# Designing a nanobody against a BamD-like protein

The target is an outer membrane lipoprotein BamD-like domain-containing protein from unclassified Elusimicrobiota.

Target sequence, possibly one domain of the protein: MKKLIVLVLIFGGLWSYASRRFNFSDILAYAKKHQSSSWAPKVVYSVGLVYYQRAEYAKSQEAFTQLLTDYPTGQYTPKALLRLSEVAEETRDFEAARTALSRFFEEYPDHPDIQLAQKRYELVRNH

Starting nanobody, numbered sequentially along its chain: QVQLQESGGGLVQAGGSLRLSCAASERTLRIIEEGWFRQAPGREREFLAQIFARPGLKYYAESVKDRTTISRDNAKNTVYLEMNNLNADDTGIYFCAARVYDSSHFFDLEEYWGQGTQVTVSS

A model of the two together, with the target as the first chain:
Amino acid sequence: MKKLIVLVLIFGGLWSYASRRFNFSDILAYAKKHQSSSWAPKVVYSVGLVYYQRAEYAKSQEAFTQLLTDYPTGQYTPKALLRLSEVAEETRDFEAARTALSRFFEEYPDHPDIQLAQKRYELVRNH
Amino acid sequence: QVQLQESGGGLVQAGGSLRLSCAASERTLRIIEEGWFRQAPGREREFLAQIFARPGLKYYAESVKDRTTISRDNAKNTVYLEMNNLNADDTGIYFCAARVYDSSHFFDLEEYWGQGTQVTVSS
Repeated sequence: MKKLIVLVLIFGGLWSYASRRFNFSDILAYAKKHQSSSWAPKVVYSVGLVYYQRAEYAKSQEAFTQLLTDYPTGQYTPKALLRLSEVAEETRDFEAARTALSRFFEEYPDHPDIQLAQKRYELVRNH
Repeated sequence: QVQLQESGGGLVQAGGSLRLSCAASERTLRIIEEGWFRQAPGREREFLAQIFARPGLKYYAESVKDRTTISRDNAKNTVYLEMNNLNADDTGIYFCAARVYDSSHFFDLEEYWGQGTQVTVSS
């Protein structure tokens, strides 16, 4: 009983340590290599979101930029434009933030999140 | 390349109105947003109003939004600025600007400026 509990705690601790040190750059490169696969844009989007949640904004911006470069249209493209505008604001790259939102307006004027995009533009337009 | 031609400037009486036009010379490029700016002598260029071609969103500087209207005639590829209740502080050079979509470079929006039109408000 006690030996099993100790092994579970050691394994959980090692997993937690490894997961915190994980660099998603290999995953982004793998998704790039398999760019035509249907799963690749979802993985790239997810990596961008994880970096954002970890407050690694430069890496997050890189991931969303990769997604938008490789998939200028697609299922995740409007969401990625909104995320890129949010992330670029955090890196104080306000020109990138405005450009992402301008492209959202042009390509997705009927998107359900159009009002959210308008609010975000108001926050960054004067910078 | 896009050339922007402003018109409608000149001398205006205080309390009067102005209506500026900005016509784009190139019809084959996709203009996605246009804006109006002004520059008073000795001051930095000031944003006034912006319009997006789709879905027709409009933004105004807070200082002028209660007396300013921006509109677009897509058929003429022309954007308009109307401003009412003018005062001497509205004197300056008014500029039209446009951002153009380049489909070959998804993130590259090219920006073009007109040469400006003088508006002078007399008391």

All structures here are computed, and every effect on binding is a prediction untested by experiment.

## CDR3 and the edge of CDR2

The first variant changes the binder's phenylalanine 106 to proline and phenylalanine 107 to leucine. Phe106 rests against target Pro72 and Arg103, and Phe107 against Leu68 and Thr69. Predicted affinity rises, and this becomes the working design. Pro106 now covers target Thr65, Leu68 and Thr69 while keeping a backbone hydrogen bond to Arg103, and Leu107 settles among Leu84, Ala96, Thr99 and Ala100. The smaller pair probably fits these helices more closely, though neither mutation is tested alone.

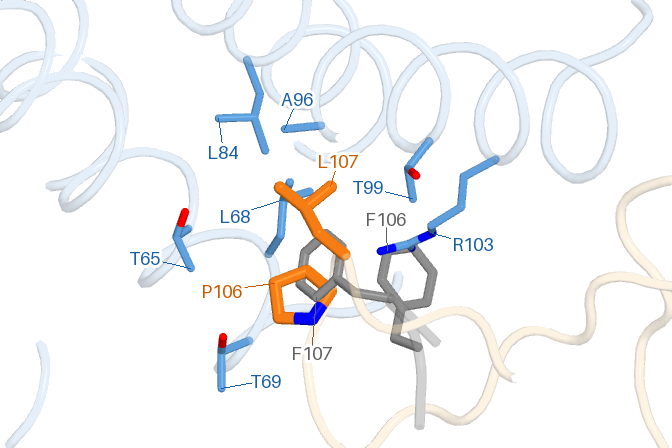
Phenylalanine 106 to proline and phenylalanine 107 to leucine near target Leu68, Leu84 and Arg103, with old side chains gray, new ones orange and target residues blue. Only one of the repeated predictions is pictured each time, with dashes for its possible hydrogen bonds; the text follows the consensus of the predictions, so the two can differ.

In CDR2, tyrosine 59 to isoleucine replaces a ring lying against target Tyr121, Glu122 and Arg125. The variant ranks about the same and is not kept. Ile59 loses Arg125, but the binder's Phe47 and Gln50 pick it up, which may compensate.

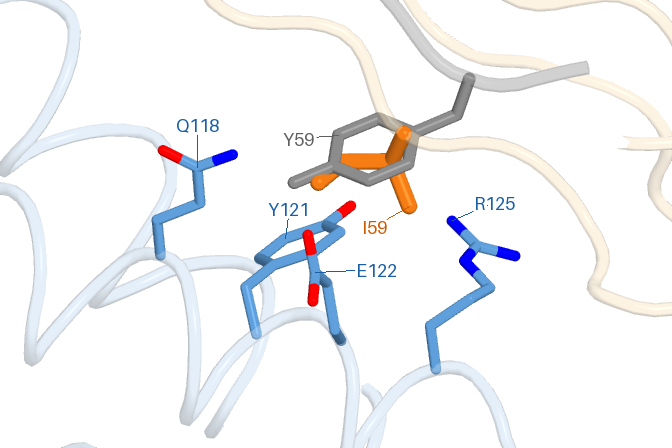
Tyrosine 59 to isoleucine beside target Tyr121, Glu122 and Arg125.

Next come phenylalanine 52 to methionine, arginine 54 to leucine and leucine 107 to tyrosine. Phe52 contacts target Ser102, Phe105 and Tyr121, Arg54 holds Glu106 and Pro109, and Leu107 occupies the pocket by Leu84. Predicted affinity falls sharply, and no reliable complex emerges. Lost aromatic packing, a lost hydrogen bond or a crowded pocket could each be responsible.

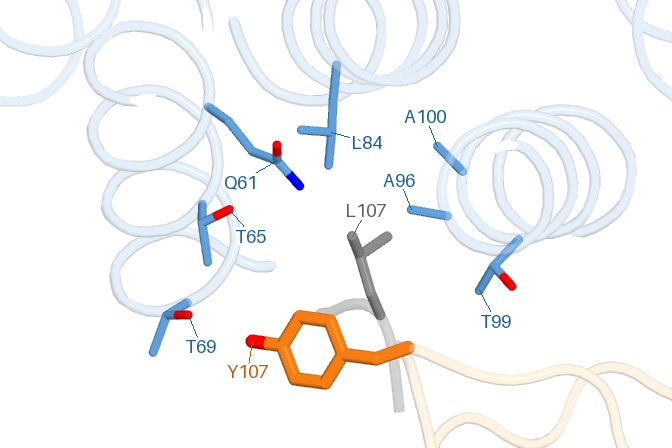
Leucine 107 to tyrosine near target Leu84, Ala96, Thr99 and Ala100.

Proline 106 to tyrosine and leucine 107 to isoleucine alter the pair covering the target's Leu68 and Leu84 patches. This variant ranks worse. Tyr106 lies against target Pro72 and Arg103, much like the original phenylalanine, and Ile107 reaches only Leu68. Leaving the pocket empty probably outweighs the polar contacts gained elsewhere.

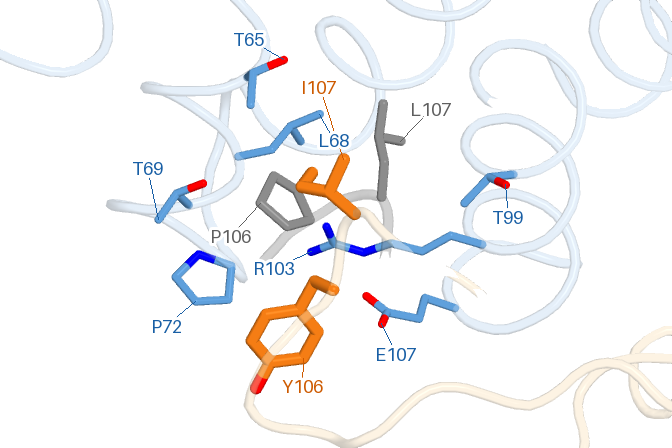
Proline 106 to tyrosine and leucine 107 to isoleucine near target Leu68, Pro72 and Arg103.

Another variant combines phenylalanine 52 to glycine, leucine 57 to asparagine and proline 106 to glutamine. Phe52 and Leu57 share target Phe105, while Pro106 sits on Thr65, Leu68 and Thr69. It ranks far worse, with no dependable binding orientation. Stripping nonpolar surface from both loops at once is a plausible cause.

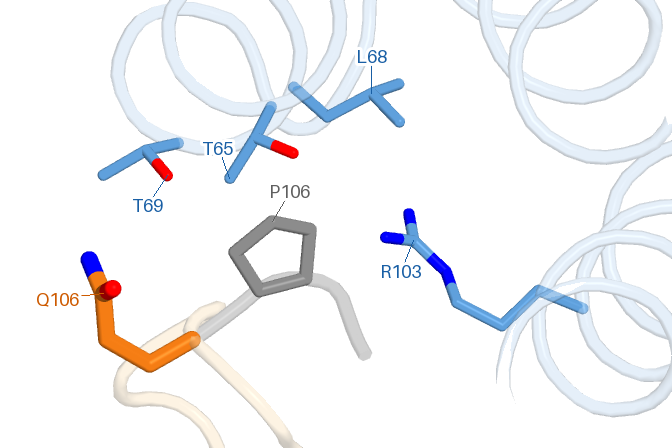
Proline 106 to glutamine, overlaid on the working design's pose, near target Thr65, Leu68, Thr69 and Arg103.

Tyrosine 59 to phenylalanine removes a hydroxyl near target Arg125, while leucine 107 to phenylalanine puts a ring in place of the side chain by Leu84. Predicted affinity falls. Phe59 loses Arg125, Phe107 lies outside the pocket on Thr65 and Leu68, and the binder's Pro106 lets go of Leu68 and Thr69. Since position 59 tolerated isoleucine, the ring at 107 is the likelier problem.

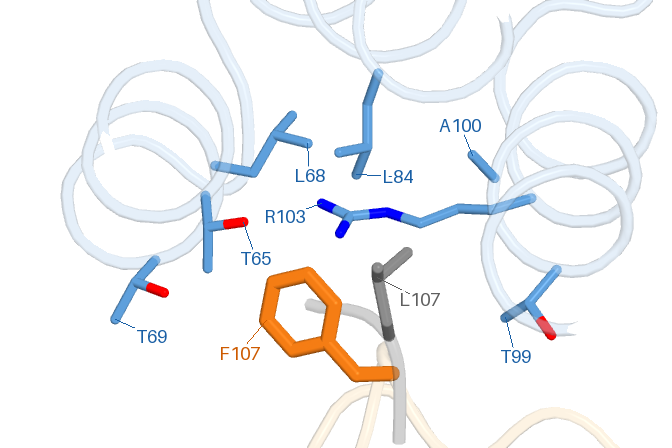
Leucine 107 to phenylalanine near target Thr65, Leu68 and Leu84.

## CDR2 and the surface around target Phe105

Leucine 57 to phenylalanine enlarges a binder side chain that touches target Phe105 and Gln118. The variant ranks better and becomes the working design. Phe57 keeps those partners and also reaches Ile114, so the larger ring likely covers more of this hydrophobic surface.

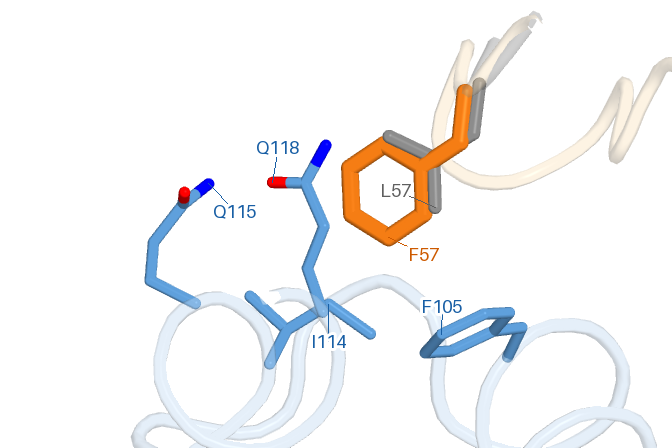
Leucine 57 to phenylalanine beside target Phe105, Ile114 and Gln118.

Phenylalanine 52 to tyrosine, arginine 54 to leucine and tyrosine 59 to methionine arrive together. Phe52 and Tyr59 both meet target Tyr121, and Arg54 forms a salt bridge and a hydrogen bond with Glu106. Predicted affinity drops steeply, and the binder's placement becomes uncertain. Leucine cannot make arginine's polar bonds, but the other mutations may contribute too.

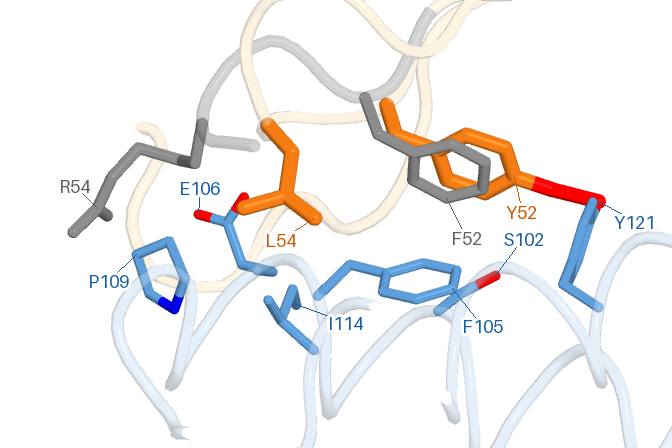
Arginine 54 to leucine and phenylalanine 52 to tyrosine near target Phe105, Glu106 and Tyr121.

The next variant carries arginine 54 to lysine, proline 55 to serine and tyrosine 101 to leucine. Arg54 grips target Glu106, both it and Pro55 touch Pro109, and Tyr101 hydrogen-bonds to Arg103. It ranks worse. Lys54 and Leu101 still touch Glu106 and Arg103, respectively, but without the polar bonds, and neither Lys54 nor Ser55 reaches Pro109. Any of these losses could matter.

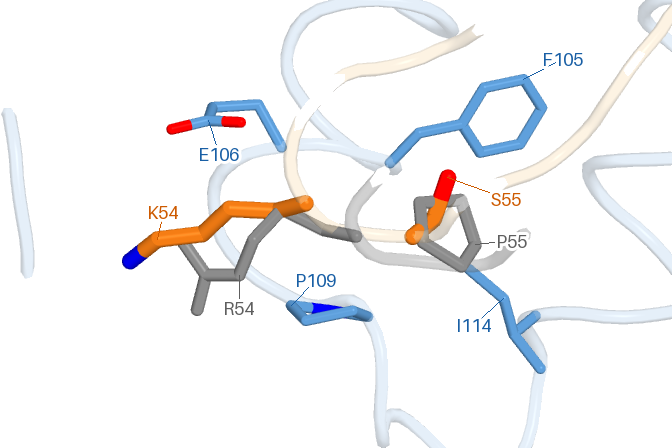
Arginine 54 to lysine and proline 55 to serine near target Phe105, Glu106 and Pro109.

## The loops around the target's central helix

Aspartate 108 to threonine changes a CDR3 residue with no lasting target contact. Predicted affinity falls. Thr108 only grazes target Thr99, while the binder's Arg99 loses its hydrogen bond to that residue and sits close to target Arg98. Removing a negative charge may leave repulsion between the arginines less well balanced.

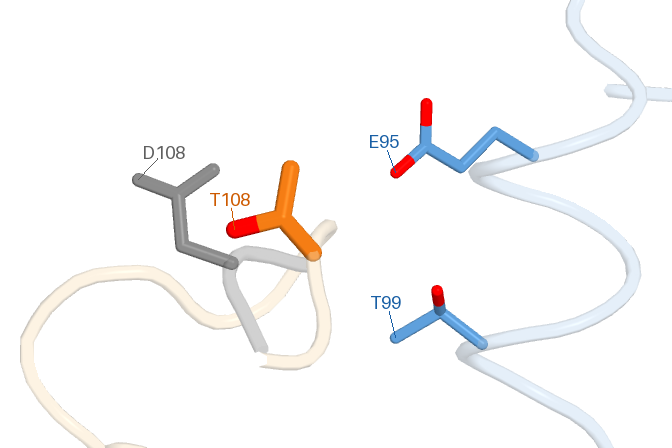
Aspartate 108 to threonine near target Glu95 and Thr99.

Isoleucine 32 to phenylalanine, phenylalanine 52 to tryptophan and tyrosine 101 to histidine span all three loops. Ile32 touches target Ser102 and Glu106, Phe52 lies between Ser102, Phe105 and Tyr121, and Tyr101 meets Arg103. The variant ranks far worse and yields no trustworthy complex. Larger rings may crowd the area around Ser102, though there are no contacts to confirm it.

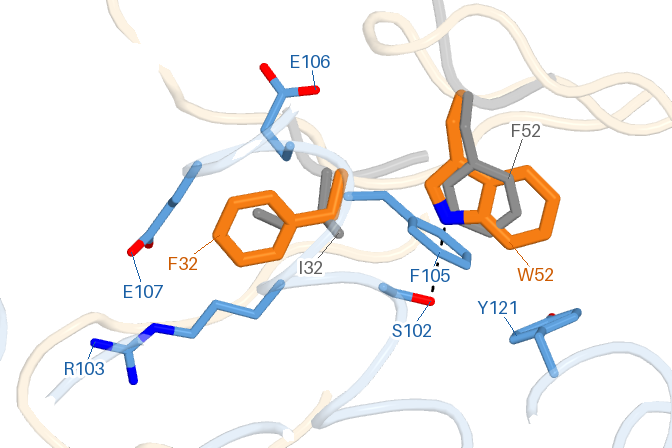
Phenylalanine 52 to tryptophan and isoleucine 32 to phenylalanine near target Ser102, Phe105, Glu106 and Tyr121.

Proline 55 to serine is now tried alone, replacing a ring that rests on target Phe105 and Pro109. Predicted affinity falls. Ser55 keeps only Phe105, and the binder's Arg30 loses a salt bridge to target Glu107. Proline probably supplies both nonpolar contact and a well-shaped turn.

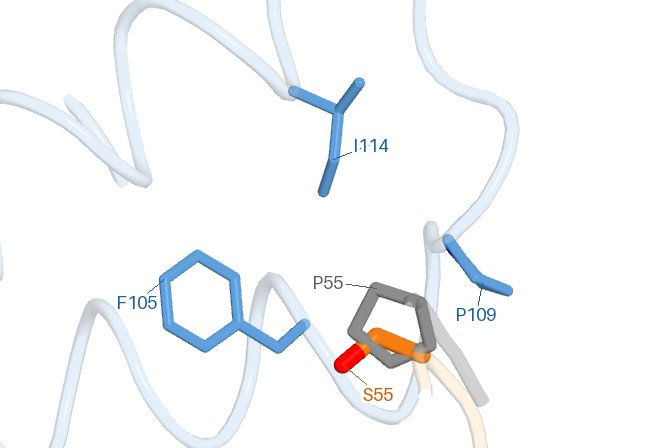
Proline 55 to serine beside target Phe105, Pro109 and Ile114.

Isoleucine 31 to lysine joins proline 55 to leucine and tyrosine 59 to asparagine. Ile31 just brushes target Glu106, Pro55 meets Phe105 and Pro109, and Tyr59 lies along Tyr121, Glu122 and Arg125. This ranks far worse, and the modeled binder finds no convincing position. Disturbing the CDR2 turn while shrinking residue 59 could explain it, but the effects cannot be separated.

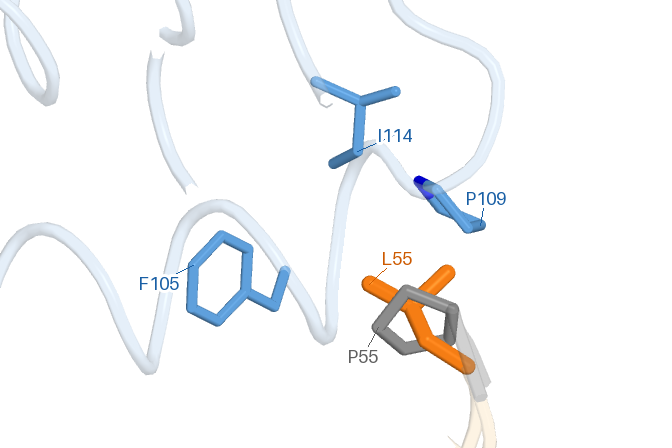
Proline 55 to leucine beside target Phe105, Pro109 and Ile114.

Proline 55 to serine returns with histidine 105 to asparagine, pairing the change by target Pro109 with one at a residue that skims Thr65. Predicted affinity falls sharply. Ser55 again misses Pro109, and Asn105 makes no stable contact. Binder Tyr101 loses its hydrogen bond to target Arg103, and Leu107 shifts toward Thr65 and Leu68. The drop exceeds that of serine alone, suggesting that His105 helps position CDR3.

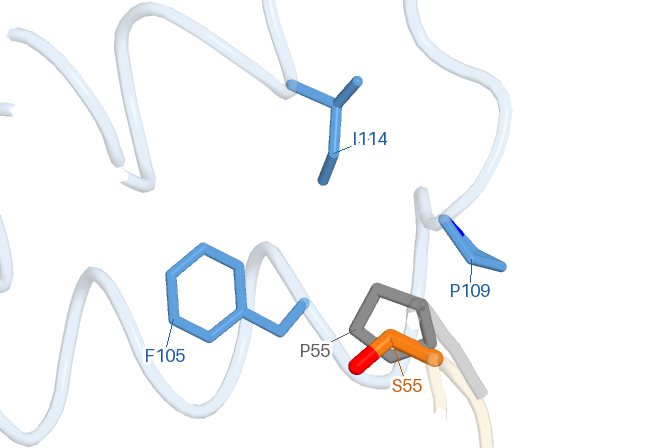
Proline 55 to serine near target Phe105 and Pro109.

Isoleucine 32 to tyrosine comes with tyrosine 101 to leucine and aspartate 108 to threonine. Ile32 contacts target Ser102 and Glu106, Tyr101 hydrogen-bonds to Arg103, and Asp108 has no steady partner. The variant ranks better, and all three mutations are kept. Tyr32 spreads across target Arg103, Glu106 and Glu107, hydrogen-bonding to Glu107, whose salt bridge with binder Arg30 gives way to one between Arg30 and Glu106. Leu101 stays on Arg103, and Thr108 grazes Thr99. Tyr32 is a plausible source of the gain, since Thr108 alone ranked worse, but no variant isolates it.

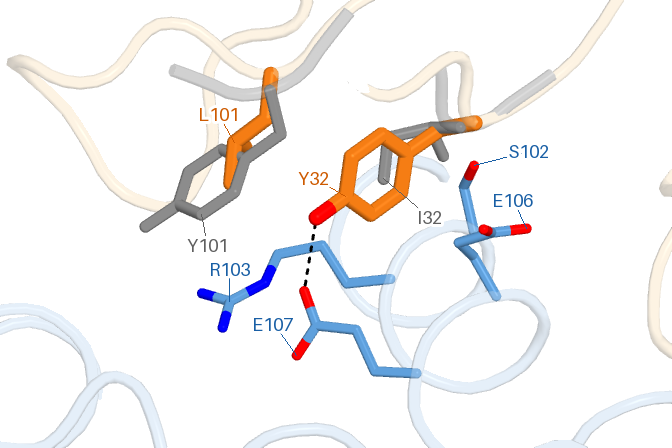
Isoleucine 32 to tyrosine and tyrosine 101 to leucine near target Arg103, Glu106 and Glu107.

## What the target wants

That variant is the best overall, carrying Tyr32, Phe57, Leu101, Pro106, Leu107 and Thr108. It ranks far better than the start, and its interface is predicted with confidence.

Final sequence: QVQLQESGGGLVQAGGSLRLSCAASERTLRIYEEGWFRQAPGREREFLAQIFARPGFKYYAESVKDRTTISRDNAKNTVYLEMNNLNADDTGIYFCAARVLDSSHPLTLEEYWGQGTQVTVSS

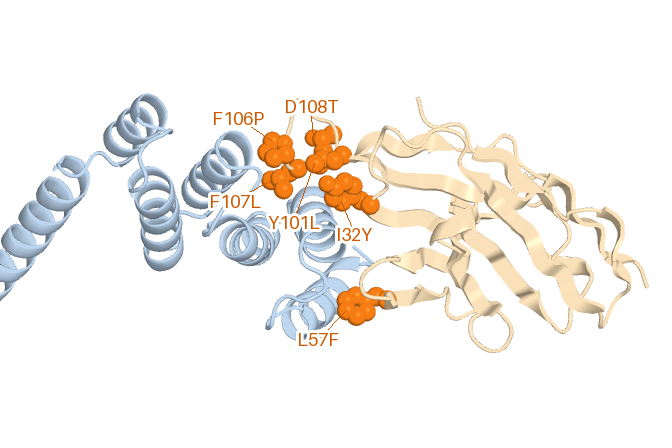
The final complex, with the target pale blue, the binder pale orange and side chains that differ from the start as orange spheres.

The predictions favor hydrophobic contact on two patches. Around target Phe105, Ile114 and Tyr121, they favor phenylalanines at binder positions 52 and 57 and proline at 55. In CDR3, they favor a compact proline at 106 over target Leu68 and Thr69, with leucine at 107 reaching Leu84 and Ala100. Between the patches, target Glu106 and Glu107 suit hydrogen-bond donors: the binder's Arg30, Arg54 and Tyr32. Position 59 accepts tyrosine or isoleucine.

The predictions argue against rings at 106 and 107, serine at 55 and threonine at 108 on its own. Every variant replacing Phe52 or Arg54 also ranks worse, though always with other mutations present. Even lightly contacting residues such as His105 deserve care, because they may hold the loops in place.